A surface that mixes aromatic rings with charged side chains poses a double problem: a binder must cover the rings while leaving buried polar groups with partners. The target here, a transglycosylase SLT domain-containing protein, presents such a surface across helices and loops.

Target sequence: MTTHATRKKRVAHGDTSERDPSVVPESSKSALREAMRLEKIPTTQFQDLLWIMAQESSGKVDARNSYSTARGLFQLLRNNYELNPNGADSFGNDVEECQGGIRYIRQRYHSAAKARKFWQRHHWYY

Starting antibody Fv: VH: EVQLVESGGGLVQPGRSLRLSCTTSGFTLSGYLISWFRQAPGKGLEWVGFIAIKRYGATAEYAAFVKGRFTISRDDSRSIAYLQMTSLKPEDTAVYYCSRNKDKEPYYAYWGQGTLVTVSS VL: DILMTQTPLSLSVTPGQPASISCKSSQSVSLSESFHLLYWYLQKPGQSPQLLIYEASKRASGVPERFSGSGSGTDFTLKIRRVEAEDVGVYYCMQLVDLPLTFGQGTKVEIK

The two are predicted to dock like this:
Amino acid sequence: MTTHATRKKRVAHGDTSERDPSVVPESSKSALREAMRLEKIPTTQFQDLLWIMAQESSGKVDARNSYSTARGLFQLLRNNYELNPNGADSFGNDVEECQGGIRYIRQRYHSAAKARKFWQRHHWYY
Amino acid sequence: EVQLVESGGGLVQPGRSLRLSCTTSGFTLSGYLISWFRQAPGKGLEWVGFIAIKRYGATAEYAAFVKGRFTISRDDSRSIAYLQMTSLKPEDTAVYYCSRNKDKEPYYAYWGQGTLVTVSS
Amino acid sequence: DILMTQTPLSLSVTPGQPASISCKSSQSVSLSESFHLLYWYLQKPGQSPQLLIYEASKRASGVPERFSGSGSGTDFTLKIRRVEAEDVGVYYCMQLVDLPLTFGQGTKVEIK
Repeated sequence: MTTHATRKKRVAHGDTSERDPSVVPESSKSALREAMRLEKIPTTQFQDLLWIMAQESSGKVDARNSYSTARGLFQLLRNNYELNPNGADSFGNDVEECQGGIRYIRQRYHSAAKARKFWQRHHWYY
Repeated sequence: EVQLVESGGGLVQPGRSLRLSCTTSGFTLSGYLISWFRQAPGKGLEWVGFIAIKRYGATAEYAAFVKGRFTISRDDSRSIAYLQMTSLKPEDTAVYYCSRNKDKEPYYAYWGQGTLVTVSS
Repeated sequence: DILMTQTPLSLSVTPGQPASISCKSSQSVSLSESFHLLYWYLQKPGQSPQLLIYEASKRASGVPERFSGSGSGTDFTLKIRRVEAEDVGVYYCMQLVDLPLTFGQGTKVEIK
């Protein structure tokens, strides 16, 4: 007599909040690569920039935030809209939203790796 | 118009528990990280910990001196953040403040008035 | 932990005279040449902390022009061009670059 038991997966206590970069649509990944080319960003930063995009918007172009002015793939606040190639008019253009995010990250963190490390430590970046 | 009001402080014996509340108004709490700070009488400021927004998992971080004794939580629907303190020690005697942080800047510009916790042996 | 060291710890100033407070960190609190996670607070007697300066040099809303901040890396300065009676209290620097967030010991400013 043989018995079969189905193992039940258990979610660890303390939910993991990191989004897997695989949630980002391929079109948004392509836009990020093109923005990196335009902004002359080394290809070695791609995975860290993609990770940040996944956290901020899951790769949704013109993503909106219901309780702030945060907008787009990198969730820029209104006081940073001028970093986009065409300011507020860039929202809805995936490449231009990526350019704004790249410019923000470079200006404040110097690199995507530093921005990601800060985010992972603080659960937010500035 | 932006307000944070700490409450729930008082005199408590060592080893006991106390829950502090940070009641907020004039803004939508769900968009804000909440930090707790404290100041022992006649001493400087110390960071206790924070709780991130729910969109980023509501993850909390703590200073080492809490050693698993304090828990920060939030109830965004009621506009309240909490500091649950257990196994209280005389060294925890302080005025406790909450402050909000959001987005990019300015950071920790709005603080409550504080609530005094006295742990008397 | 990033140690924040303020000097002086106490300062007695004649009204109308300048004051200068140093804050030194054990590690850089500058994430880039233009981004410094260094903050200055004033705690007036009996009050909660009030933000004066954020990102090393930016005045918070409503803060008088007599307050200014400067510095980068590990060395920062708060200056009060002409001290007024209402400036009495304890001044703290704080870093936000790494956890735990840490403060300087405070500088008590009083009028002589």

Numbering is sequential along each chain. All structures and binding effects come from computation, not measurement. Each mutant is compared with the baseline, the best design so far.

## Mutant 1

Heavy-chain p.Leu33Gly (CDR-H1) and p.Asn101Asp (CDR-H3), with light-chain p.Val97Trp (CDR-L3), rank far below the starting design. Originally, Leu33 packs against target Trp124, the Val97 backbone hydrogen-bonds to target His122, and Asn101 has no steady contact. The mutant cannot be placed reliably, and no single change can be blamed.

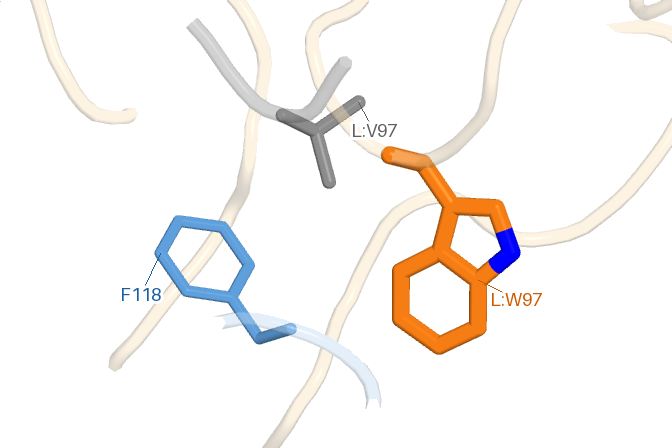
Light-chain p.Val97Trp near target Phe118, with the old side chain gray, the new one orange and target residues blue. The close-ups each come from a single predicted structure, whose polar contacts are dashed; the text follows the consensus of the predictions, so the two can differ.

## Mutant 2

Heavy-chain p.Thr28Pro (CDR-H1) is predicted to be beneficial and enters the baseline. Neither residue touches the target consistently, but heavy-chain Tyr56 gains contact with target Tyr125, and light-chain Leu96 with target Trp124. Proline may act indirectly by stiffening the loop.

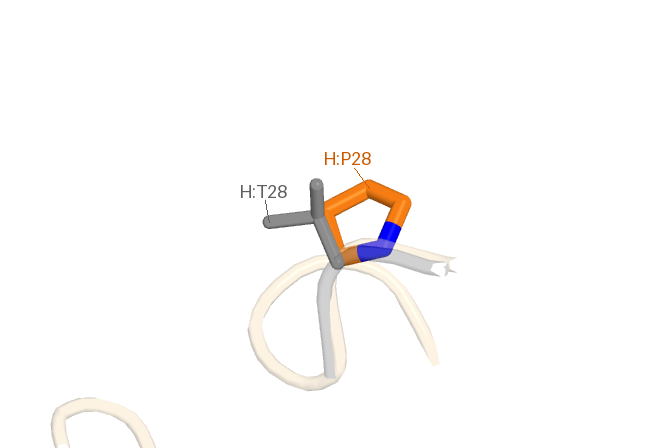
Heavy-chain p.Thr28Pro, with the old binder laid onto the new pose and no target residue close enough to draw.

## Mutant 3

Heavy-chain p.Lys102Met (CDR-H3) with light-chain p.Phe35Tyr (CDR-L1) and p.Leu101Tyr (CDR-L3) ranks higher, and all three are kept. The pose shifts. Tyr35 still packs against target Arg108 and Tyr109 and adds a hydrogen bond to Arg108. Tyr101 packs against and hydrogen-bonds to target His122, which leucine only grazes. Position 102 makes no steady contact either way. The tyrosines plausibly contribute, but credit cannot be divided.

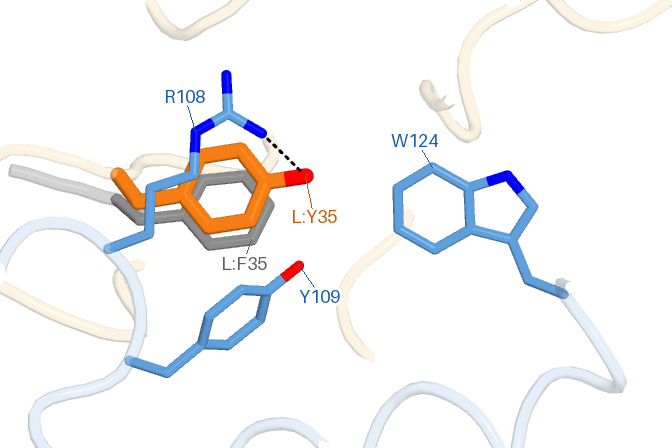
Light-chain p.Phe35Tyr with target Arg108, Tyr109 and Trp124.

## Mutant 4

Heavy-chain p.Tyr56Asp (CDR-H2) is predicted to be neutral and is not kept. Packing against target Arg19 and Tyr125 gives way to a salt bridge with Arg19, while heavy-chain Glu61 loses target His123. Gains and losses appear to cancel.

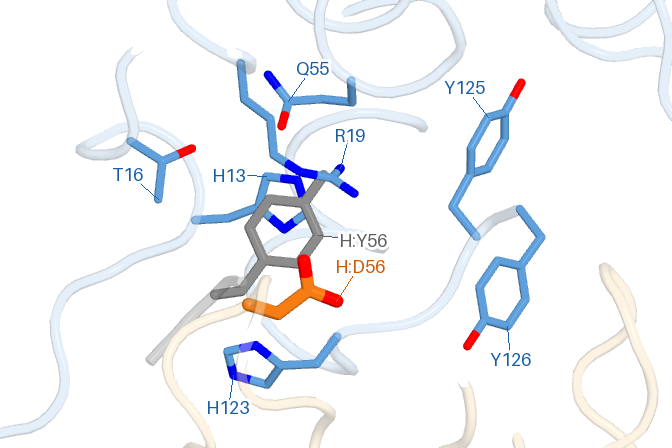
Heavy-chain p.Tyr56Asp with target residues including Arg19, His123 and Tyr125.

## Mutant 5

Light-chain p.Leu96Asp (CDR-L3) scores far below the baseline. Leucine only brushes target Phe118 and His122, yet aspartate leaves no trustworthy pose. Burying a charge or disturbing the loop may be the cost.

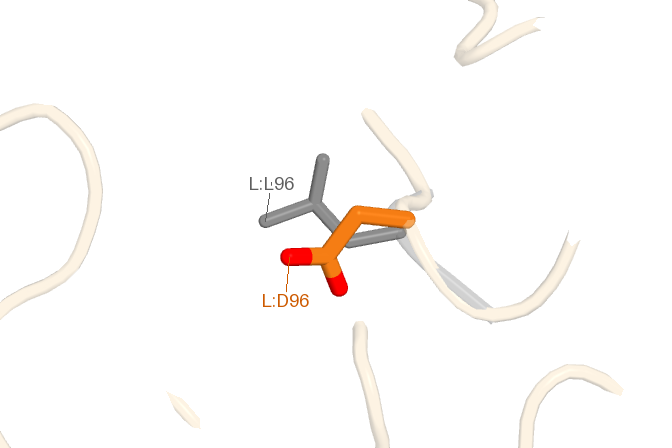
Light-chain p.Leu96Asp laid onto the earlier pose, with no target residue close enough to draw.

## Mutant 6

Together, light-chain p.Tyr35Phe and p.Leu37Lys (CDR-L1) and p.Tyr101Arg (CDR-L3) are expected to hurt greatly. Phe35 keeps its packing but loses the hydrogen bond to target Arg108. Lys37 replaces a hydrophobic side chain against target Phe118, and Arg101 hydrogen-bonds to target His122 without packing on it. Added positive charge may suit this arginine-bearing surface poorly, although the effects are not separated.

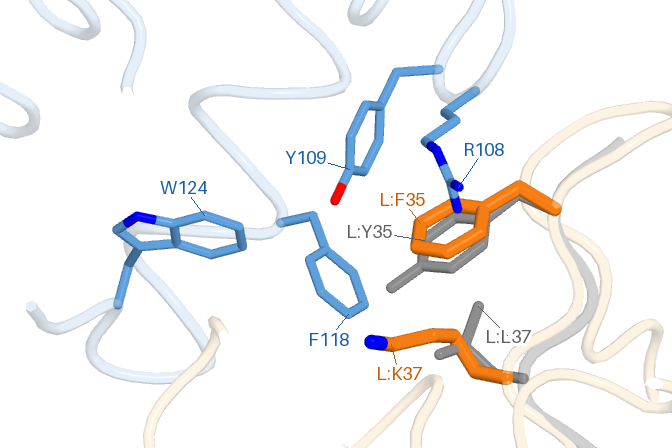
Light-chain p.Tyr35Phe and p.Leu37Lys with target Arg108, Tyr109, Phe118 and Trp124.

## Mutant 7

Light-chain p.Asp98Tyr (CDR-L3) is predicted to be strongly deleterious. Aspartate forms a salt bridge with target Arg121, whereas the tyrosine mutant yields no dependable pose. The charge pair probably helps anchor this loop.

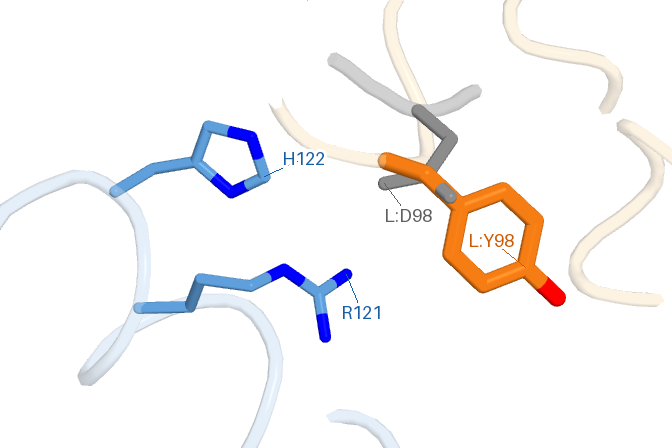
Light-chain p.Asp98Tyr with target Arg121 and His122.

## Mutant 8

With light-chain p.Tyr35Leu (CDR-L1), the design ranks lower. Leucine still packs against target Arg108 and Tyr109 but cannot hydrogen-bond to Arg108. Tyrosine's ring, hydroxyl or both seem to offer more than aliphatic bulk.

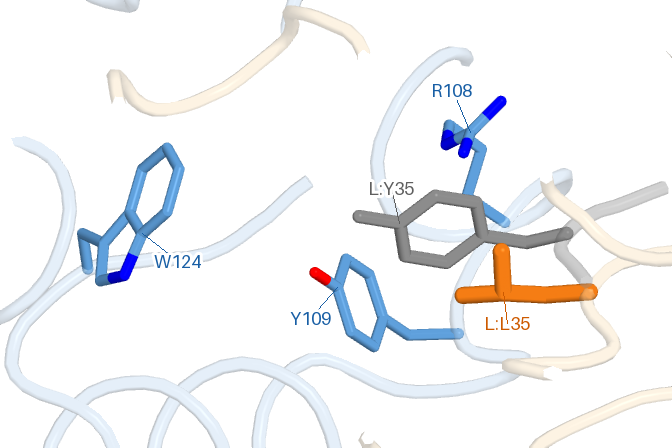
Light-chain p.Tyr35Leu with target Arg108, Tyr109 and Trp124.

## Mutant 9

Light-chain p.Ser32Arg (CDR-L1) scores well below the baseline, a large drop. Serine hydrogen-bonds to the backbone of target Gln107 and Arg108. Arginine bonds instead to target His110 and the Arg106 backbone, and light-chain Ser34 loses its bond to Gln107. A long cation probably fits this basic stretch less well than a small hydroxyl.

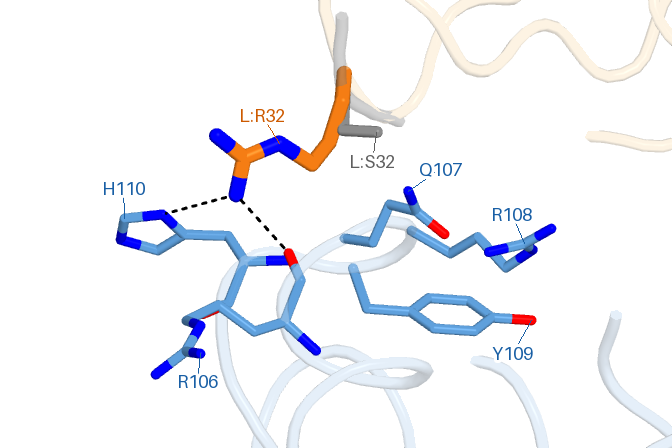
Light-chain p.Ser32Arg with target Arg106 through His110.

## Mutant 10

Heavy-chain p.Asp103Asn (CDR-H3) ranks far higher and joins the baseline. Aspartate rests against target Ser68, whereas asparagine, in a shifted pose, hydrogen-bonds to the backbone of target Tyr125. Heavy-chain Met102 now reaches target Tyr67, and heavy-chain Arg55 bonds to target Ser58 and escapes a like-charge encounter with target Arg19. A neutral amide, which can donate hydrogen bonds and is easier to bury, may permit this reseating.

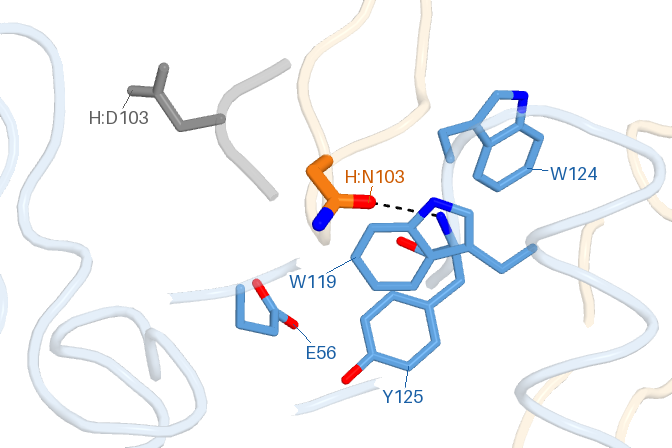
Heavy-chain p.Asp103Asn, with the old binder laid onto the new pose, beside target Glu56, Trp119, Trp124 and Tyr125.

## Mutant 11

Heavy-chain p.Pro28Ser (CDR-H1) and p.Lys104Tyr (CDR-H3), with light-chain p.Leu31Met (CDR-L1), are predicted to be highly deleterious. Ser28 loses the contact proline now makes with target Tyr67. Tyr104 packs against target Ser68, Ala70 and Leu77 but forfeits lysine's salt bridge to target Glu56 and its bonds to the Phe74, Gln75 and Tyr125 backbone. Met31 trades target Tyr126 for Lys114. The lysine network is a plausible, unisolated cause.

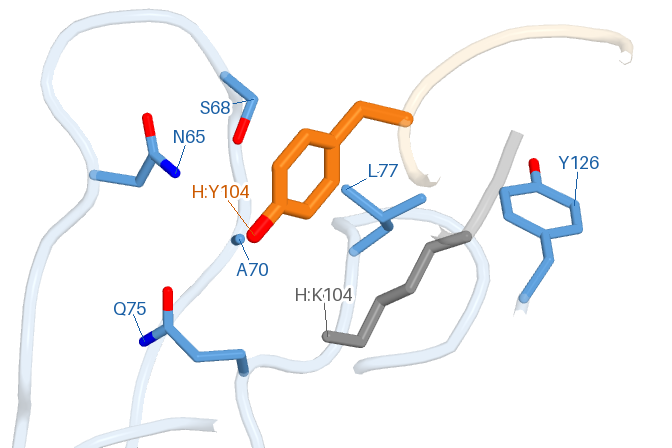
Heavy-chain p.Lys104Tyr, with the old binder laid onto the new pose, near target Ser68, Ala70, Gln75 and Leu77.

## Mutant 12

Light-chain p.Tyr101Phe (CDR-L3) is expected to hurt severely. Tyrosine packs against and hydrogen-bonds to both target His122 and Trp124, while phenylalanine keeps only the Trp124 packing. Heavy-chain Arg55 also loses its salt bridge to target Glu18. Since only a hydroxyl is removed, that group appears to steady the wider interface.

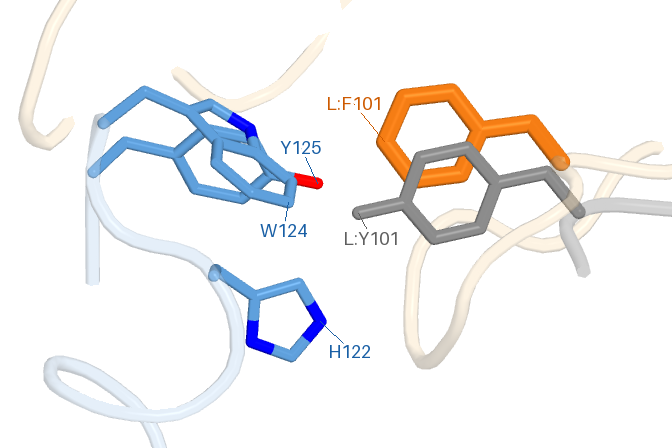
Light-chain p.Tyr101Phe with target His122, Trp124 and Tyr125.

## Mutant 13

The heavy-chain combination of p.Phe50Ile (CDR-H2), p.Asn103His and p.Lys104Pro (CDR-H3) ranks much lower. The pose is different: position 50 moves from target His122 and His123 to Trp124, and His103 leaves the target Tyr125 backbone for the Gln107 region. Pro104 loses lysine's whole network and makes only glancing contacts. Any of these losses could contribute.

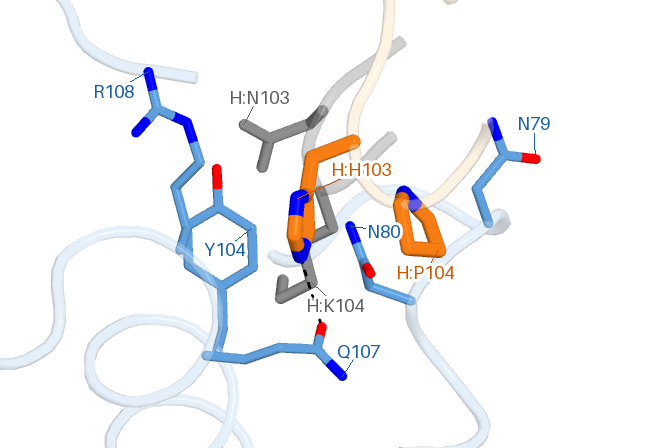
Heavy-chain p.Lys104Pro and p.Asn103His, with the old binder laid onto the new pose, near target Asn79, Asn80, Tyr104, Gln107 and Arg108.

## Mutant 14

Heavy-chain p.Phe50Val (CDR-H2) with light-chain p.Leu96Tyr and p.Val97Gly (CDR-L3) scores far below the baseline. As the pose shifts, position 50 loses target His122 and His123, position 96 loses target Trp124, and position 97 loses its backbone bond to His122. Tyr96 and Gly97 merely skim that histidine. Jointly, the changes seem to loosen the hold on this segment.

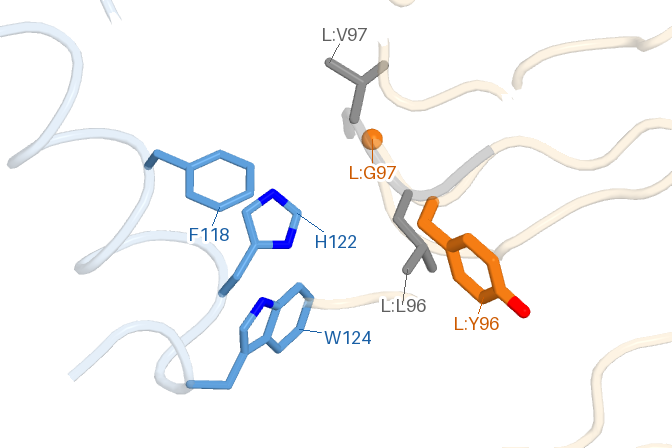
Light-chain p.Leu96Tyr and p.Val97Gly with target Phe118, His122 and Trp124.

## Mutant 15

For heavy-chain p.Tyr32Ser (CDR-H1), the predicted effect is strongly deleterious. Tyrosine packs against target Tyr67, a contact serine does not make. Heavy-chain Asn103 and Lys104 also lose their bonds to the target Tyr125 backbone, suggesting that the ring supports CDR-H3.

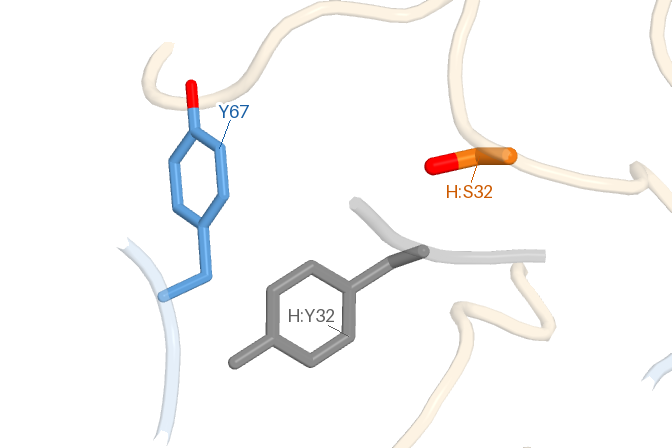
Heavy-chain p.Tyr32Ser with target Tyr67.

## Mutant 16

Light-chain p.Leu99Ile (CDR-L3) ranks far lower. Isoleucine retains the packing and backbone bond to target Arg121 and adds contact with His122, so local contacts do not explain the result. Farther away, heavy-chain Arg55 loses its salt bridge to target Glu18 and again faces the like charge of Arg19.

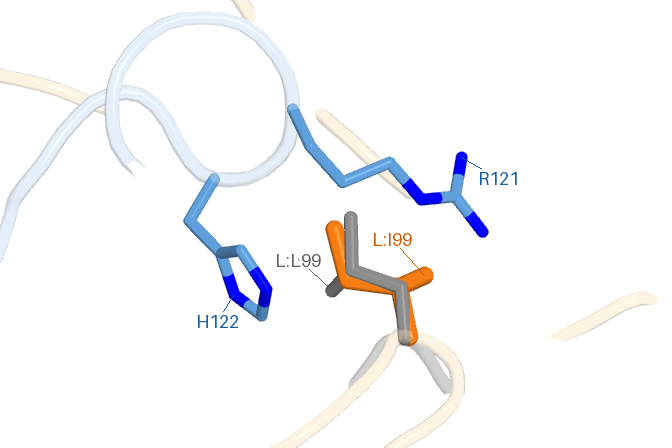
Light-chain p.Leu99Ile with target Arg121 and His122.

## Best design and target preferences

Mutant 10 is the best overall, ranking far above the start with a confidently predicted interface. It carries heavy-chain p.Thr28Pro, p.Lys102Met and p.Asp103Asn, and light-chain p.Phe35Tyr and p.Leu101Tyr.

Final sequence: VH: EVQLVESGGGLVQPGRSLRLSCTTSGFPLSGYLISWFRQAPGKGLEWVGFIAIKRYGATAEYAAFVKGRFTISRDDSRSIAYLQMTSLKPEDTAVYYCSRNMNKEPYYAYWGQGTLVTVSS VL: DILMTQTPLSLSVTPGQPASISCKSSQSVSLSESYHLLYWYLQKPGQSPQLLIYEASKRASGVPERFSGSGSGTDFTLKIRRVEAEDVGVYYCMQLVDLPYTFGQGTKVEIK

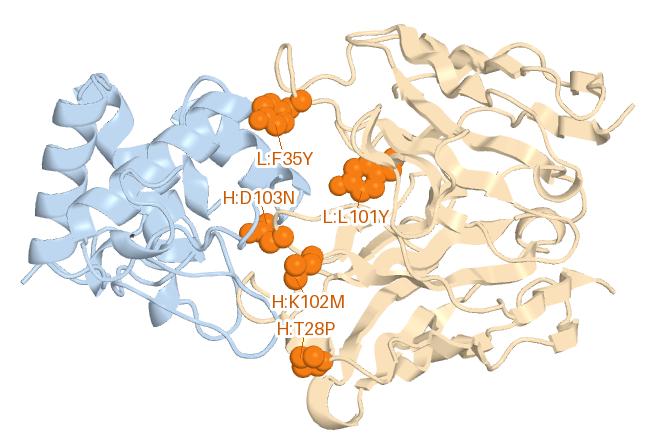
The whole final complex, with the target pale blue, the binder pale orange and side chains that differ from the start as orange spheres.

On the heavy chain, the predictions favor a neutral amide at 103 for the target Tyr125 backbone, and proline at 28 and tyrosine at 32 against target Tyr67. Lys104 paired with target Glu56 and Phe50 against target His122 and His123 also look important, although both are changed only in combinations. Heavy-chain Arg55 is modelled pairing with target Glu18, and position 56 tolerates tyrosine or aspartate in the earlier pose.

On the light chain, they favor tyrosine at 101 for target His122 and Trp124, tyrosine at 35 and a small serine at 32 for target Gln107 and Arg108, aspartate at 98 for target Arg121, and leucine at 96 and 99. They disfavor charge at light-chain 96, arginine at light-chain 32, and changes that remove the ring at heavy-chain 32 or the hydroxyl at light-chain 101.